Changing an antibody Fv against an Oleiphilus DUF2750 protein

The starting design is an antibody Fv set against loop, strand and helix residues of a DUF2750 domain-containing protein from an unclassified Oleiphilus. Every structure and binding outcome here is a computational prediction, not a measurement. Numbering is sequential along each chain.

Target: MTKQSLEQLSAMEPEDRYDYTIEQILEHKQLWVLINAQQDFITINYEEDAFSYLPMWPSKEAAVAISEFDQEVTAIAIPVDTFIDDLAEELDQAKIEIGVFPGADTSVWVCDATDFKHEIEDALKSL

Starting design: VH: EVQLQQSGPELEKPGASVKISCKASGYTFTFDVMNWVKQSNGKSLEWIGNIYPEDGDTSYNQKFKGRATLTVDKSSSTAYMQLKSLTSEDSAVYYCARHSMLIGTLQYWGQGTTLTVSS VL: DIQMTQSPASLSASVGETVTITCRASKNINNGLAWYQQKQGKSPQLLVYNTNNLAEGVPSRFSGSGSGTQFSLKINSLQPEDFGSYYCQHRDDNPITFGGGTKLEIK

Heavy-chain CDR-H1 lies against the target's Thr82, Asp86 and Leu87, while CDR-H3 spans from its Gln39–Phe41 loop to its helical Glu90 and Leu91. Light-chain CDR-L3 meets target Gln38 and Asp40, and CDR-L2 touches Gln93.

The first variant is heavy-chain D57K, in CDR-H2, where Asp57 has no lasting contact with the target. Predicted binding is probably indistinguishable from that of the starting design. Lys57 finds no partner either, which likely explains why reversing the charge matters so little.

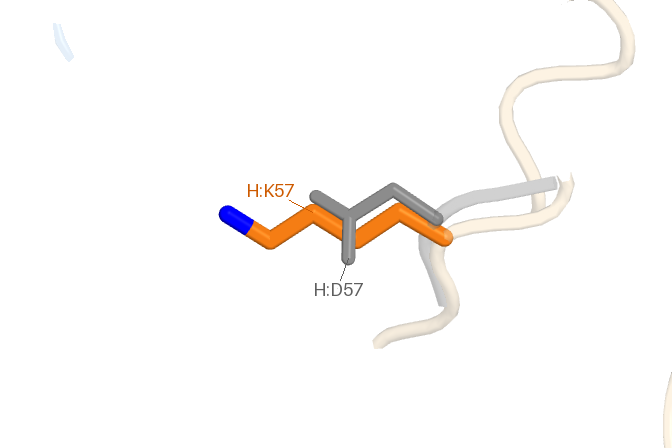
Heavy-chain D57K, old side chain gray and new one orange, with no target residue (blue in the close-ups) near enough to draw. Only one of the repeated predictions is pictured each time, with dashes for its possible hydrogen bonds; the description keeps to bonds found in a majority of the models.

Heavy-chain F31I+Y52H comes with light-chain R91L. Phe31, in CDR-H1, rests on target Phe41, Ile78, Thr82, Asp86 and Leu87, and Tyr52 grazes target Gln39 and Ile76. Arg91, in CDR-L3, bonds to the target's Gln38 backbone and pairs with Asp40. With these changes, the modelled hold on the target is about the same. Ile31 packs only against Thr82, His52 and Leu91 make glancing contacts, and heavy-chain Val33 leaves target Gln39. The contacts do not explain why these losses cost so little.

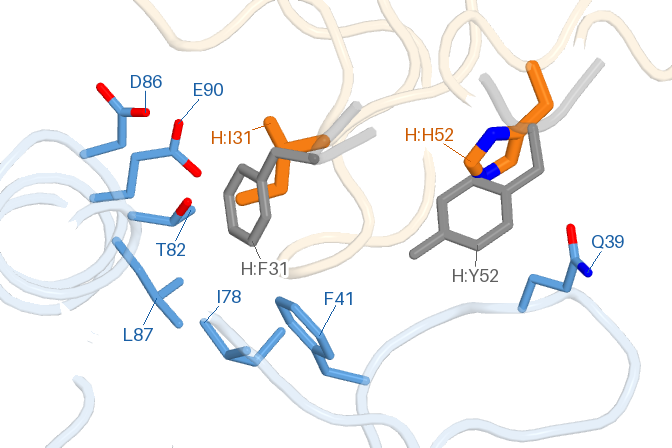
Heavy-chain F31I+Y52H with target Gln39, Phe41, Ile78, Thr82, Asp86 and Leu87.

Heavy-chain G104D replaces a CDR-H3 glycine that just brushes target Asp40. Binding drops sharply, per the model. Asp104 presses against Asp40, likely adding both bulk and charge repulsion in a tight space.

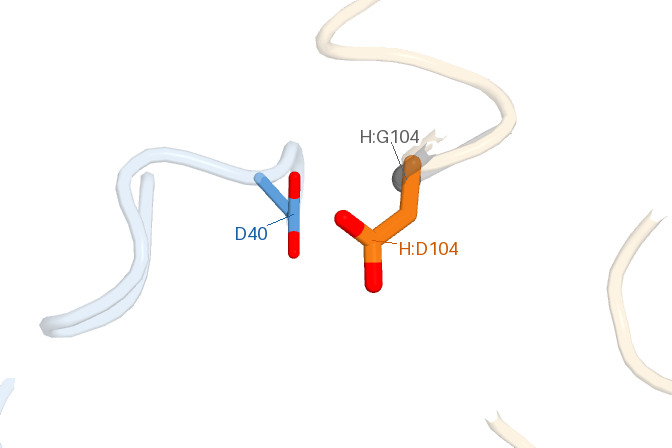
Heavy-chain G104D with target Asp40.

Heavy-chain F31D alters the ring lying among target Phe41, Ile78 and Leu87. This variant is flagged as probably looser, by prediction, than the best design so far. Asp31 loses that packing and sits near target Asp86, although heavy-chain Met101 gains contact with target Ile35. A carboxylate seems ill suited to a greasy patch with an acidic rim.

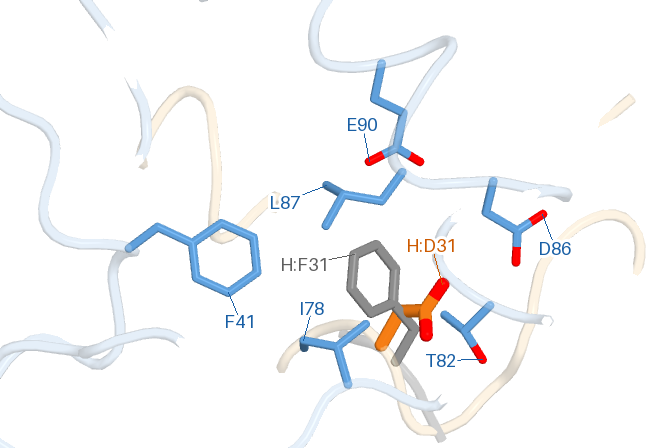
Heavy-chain F31D with target Phe41, Ile78, Thr82, Asp86 and Leu87.

Heavy-chain D32Y changes a CDR-H1 aspartate lying close to the like charge of target Glu90. With D32Y, the predicted hold tightens, and the change is carried forward. Tyr32 lies against target Asp86 and Glu90 and hydrogen-bonds to Glu90. Heavy-chain Phe31 gains target Pro79, while Val33 loses Gln39. Trading repulsion for packing and a hydrogen bond is the likely benefit.

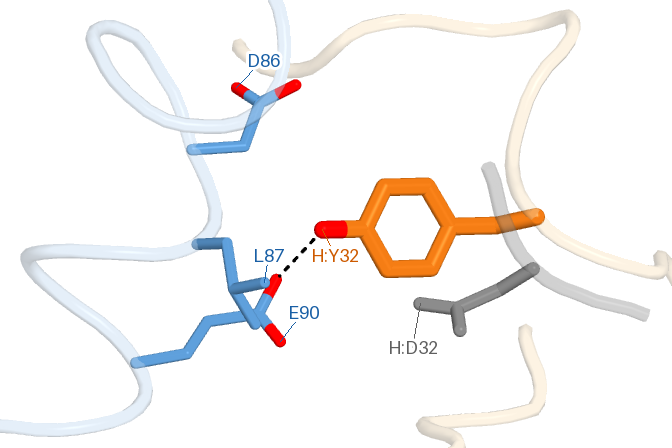
Heavy-chain D32Y with target Asp86, Leu87 and Glu90.

Next is heavy-chain F31Y+Y32F+H99F. Phe31 covers target Phe41, Ile76, Ile78, Pro79 and Thr82, Tyr32 bonds to target Glu90, and His99, in CDR-H3, bonds to target Asp40. Modelled binding falls steeply. The complex has no reliable predicted arrangement, so new contacts cannot be read. Removing two hydrogen-bonding groups may contribute, but no single change can be blamed from this variant.

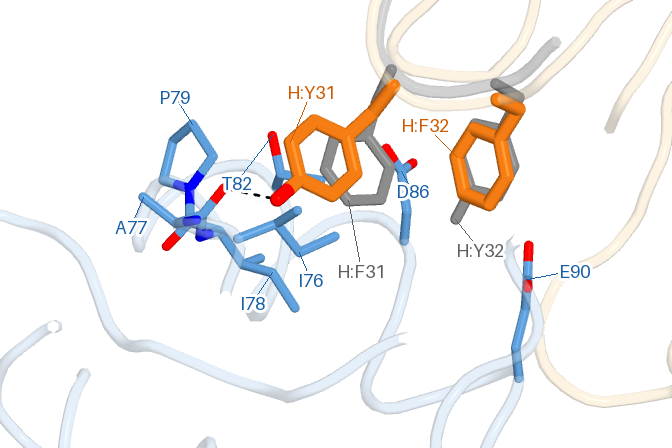
Heavy-chain F31Y+Y32F with target Ile76, Ile78, Pro79, Thr82, Asp86 and Glu90.

Heavy-chain H99R replaces the histidine bonded to target Asp40. The prediction flags it as probably looser than the best design so far. Arg99 forms a salt bridge with Asp40 and bonds to the target's Gln38 backbone, while light-chain Arg91 loses its own bond to that backbone. The two arginines may be competing for one site.

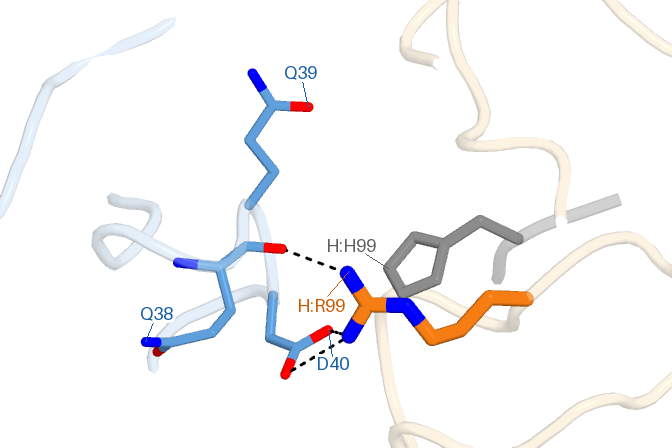
Heavy-chain H99R with target Gln38, Gln39 and Asp40.

Heavy-chain M101E+L102V comes with light-chain R91N. In CDR-H3, Met101 touches target Phe41 and shares a backbone hydrogen bond with it, and Leu102 contacts target Phe41, Glu90, Leu91 and Ile96. Arg91 engages target Gln38 and Asp40. With this set, the computed hold tightens, and all three changes are kept. Glu101 retains the backbone bond and lies against Asp40 and Phe41, Val102 keeps every partner but Ile96, and Asn91 only skims the loop. Heavy-chain Tyr32 gains target Leu87, and Ser100 bonds to target Glu90. CDR-H3 may be seating better, though the credit cannot be divided.

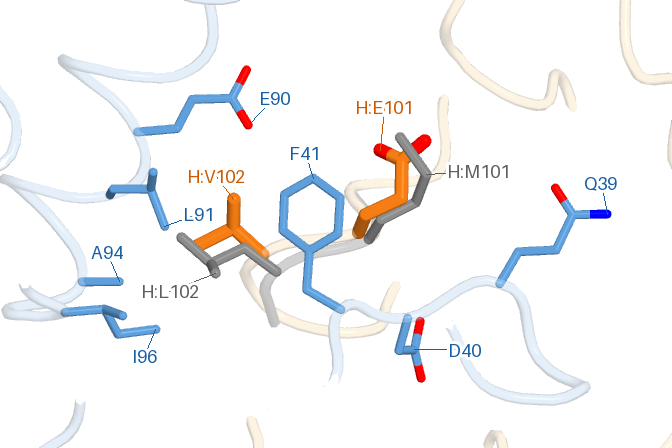
Heavy-chain M101E+L102V with target Asp40, Phe41, Glu90, Leu91 and Ile96.

Heavy-chain E101P alters the glutamate now resting on target Asp40 and Phe41. Binding rises, per the model, and this becomes the best design so far. Pro101 keeps both contacts and the backbone bond, which must use its carbonyl because proline has no amide hydrogen. Light-chain Asn91 now bonds to target Gln38 and Asp40, and Asn94 to Gln38. Proline plausibly stiffens the loop while removing a negative charge beside Asp40.

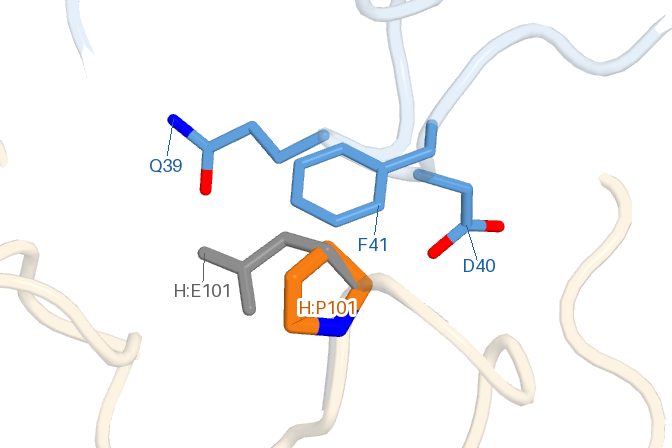
Heavy-chain E101P with target Gln39, Asp40 and Phe41.

Heavy-chain F31Y, now alone, adds a hydroxyl to the ring nestled among target Phe41, Ile76, Ile78, Pro79, Thr82 and Leu87. It is flagged as probably looser in the model than the best design so far. Tyr31 keeps only Pro79 and Thr82, and light-chain Asn91 and Asn94 lose their bonds to target Gln38. The hydroxyl likely fits poorly in this mostly nonpolar hollow and displaces the ring.

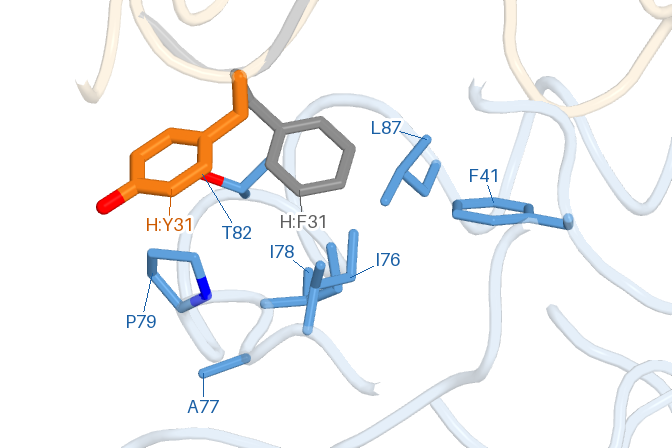
Heavy-chain F31Y with target Phe41, Ile76, Ile78, Pro79, Thr82 and Leu87.

Heavy-chain Q107D comes with light-chain N91G+N94T. Gln107, in CDR-H3, grazes target Glu90, both asparagines bond to target Gln38, and Asn91 also bonds to Asp40. With these changes, the predicted hold is essentially unchanged. Asp107 sits near Glu90's like charge, Gly91 scarcely reaches Gln38, and Thr94 loses contact. Light-chain Asp92 gains a backbone bond to Gln38, which may compensate in part.

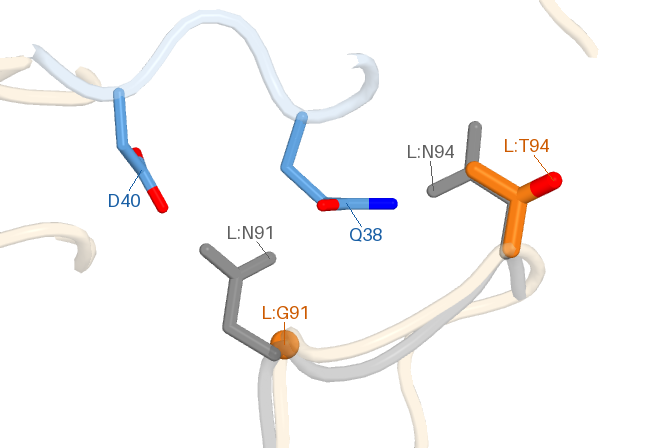
Light-chain N91G+N94T with target Gln38 and Asp40.

Heavy-chain G26A adds a methyl group where CDR-H1 just brushes target Asp86. Binding holds steady, per the model. Ala26 makes the same faint contact, so the position seems peripheral.

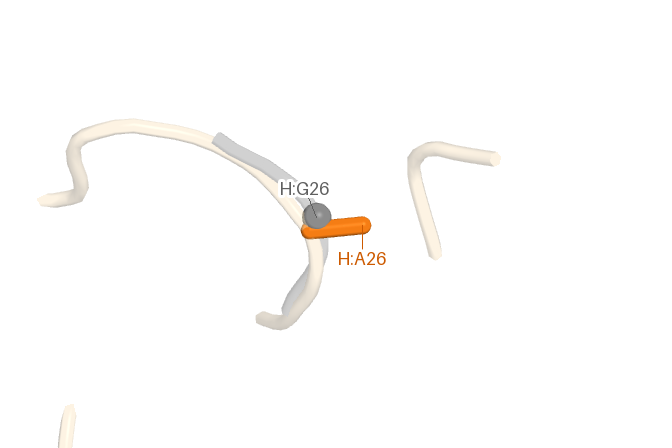
Heavy-chain G26A, with no target residue near enough to draw.

Light-chain N91G alone removes the side chain bonded to target Gln38 and Asp40. Its predicted binding is probably indistinguishable from that of the best design so far. Gly91 only skims Gln38, and light-chain Asn94 loses its bond too. These bonds may be worth little more than the bonds to water they replace.

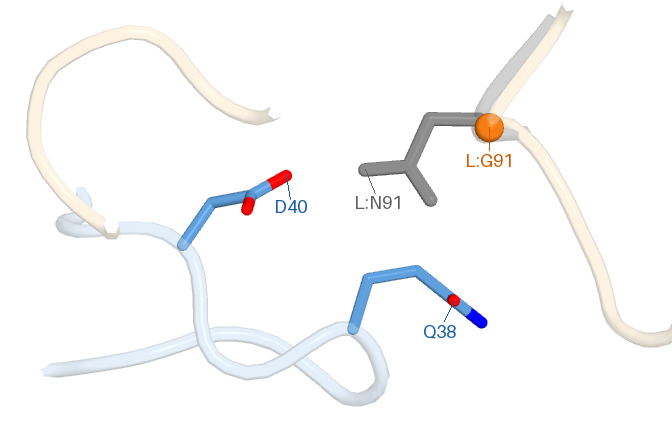
Light-chain N91G with target Gln38 and Asp40.

Heavy-chain R98M changes the CDR-H3 arginine that forms a salt bridge with target Glu90. With R98M, the modelled hold stays about the same. Met98 makes no lasting contact. The bridge appears dispensable, perhaps because heavy-chain Tyr32 and Ser100 already serve Glu90.

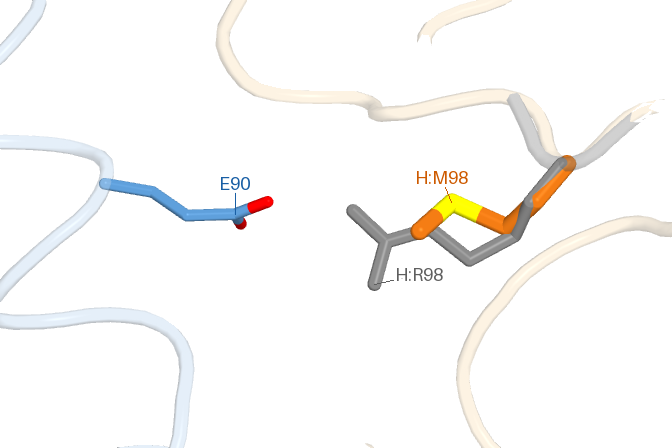
Heavy-chain R98M with target Glu90.

Light-chain N91Y+D93N+N94T reworks CDR-L3, where Asn91 bonds to target Gln38 and Asp40, Asp93 grazes Gln38, and Asn94 bonds to it. Computed binding stays level. Tyr91 and Thr94 have no stable contacts, and Asn93 still only grazes Gln38, again suggesting that these side chains contribute little.

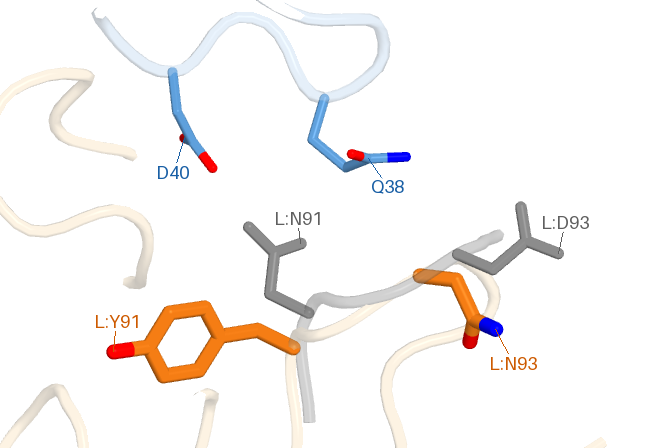
Light-chain N91Y+D93N with target Gln38 and Asp40.

Light-chain D93N alone neutralizes the aspartate at the fringe of target Gln38. The prediction flags it as probably no different from the best design so far. Asn93 remains on the fringe, apparently too distant for the change to matter.

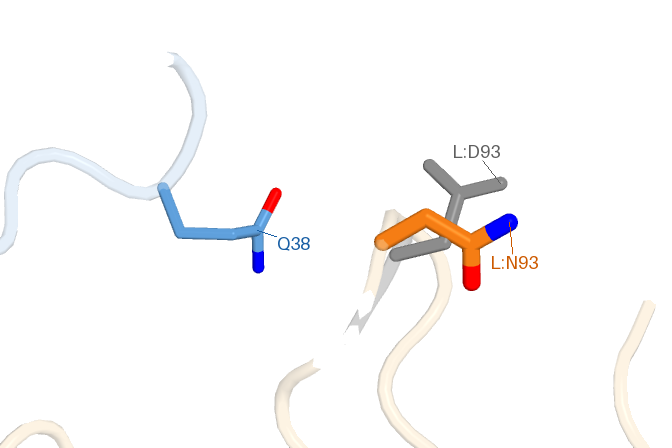
Light-chain D93N with target Gln38.

The best design overall carries heavy-chain D32Y+M101P+L102V and light-chain R91N. It is predicted to bind far better than the start, with a confidently modelled interface.

Final design: VH: EVQLQQSGPELEKPGASVKISCKASGYTFTFYVMNWVKQSNGKSLEWIGNIYPEDGDTSYNQKFKGRATLTVDKSSSTAYMQLKSLTSEDSAVYYCARHSPVIGTLQYWGQGTTLTVSS VL: DIQMTQSPASLSASVGETVTITCRASKNINNGLAWYQQKQGKSPQLLVYNTNNLAEGVPSRFSGSGSGTQFSLKINSLQPEDFGSYYCQHNDDNPITFGGGTKLEIK

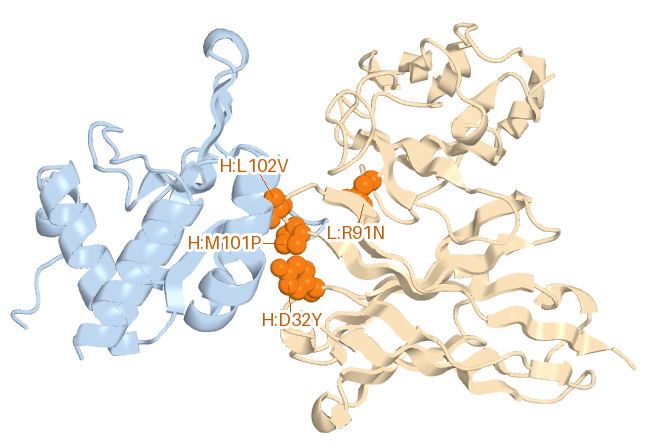
The final complex, target pale blue and binder pale orange, with side chains that differ from the start as orange spheres.

The predictions favor an interface carried by heavy-chain CDR-H1 and CDR-H3. Heavy-chain position 31 suits a nonpolar side chain against target Phe41, Ile78 and Leu87: phenylalanine beats aspartate and tyrosine, though isoleucine is tolerated in one combination. Position 32 favors tyrosine, which lies along the target helix and donates a hydrogen bond to Glu90. In CDR-H3, the favored pattern is histidine at 99 bonding to target Asp40, proline at 101 keeping the backbone bond to Phe41, and a hydrophobic residue such as valine at 102 against Phe41 and Leu91.

The models disfavor acidic side chains at heavy-chain 31, 32, 101 and especially 104, where they meet the target's own carboxylates. Yet opposite charges bring no assured gain, since heavy-chain Arg99 lowers predicted binding and Arg98 is replaceable. Heavy-chain 26, 57 and 107 and light-chain 91, 93 and 94 tolerate the changes tried on the improved or starting designs, so the predictions put fit at the heavy-chain core ahead of extra polar contacts at the edge.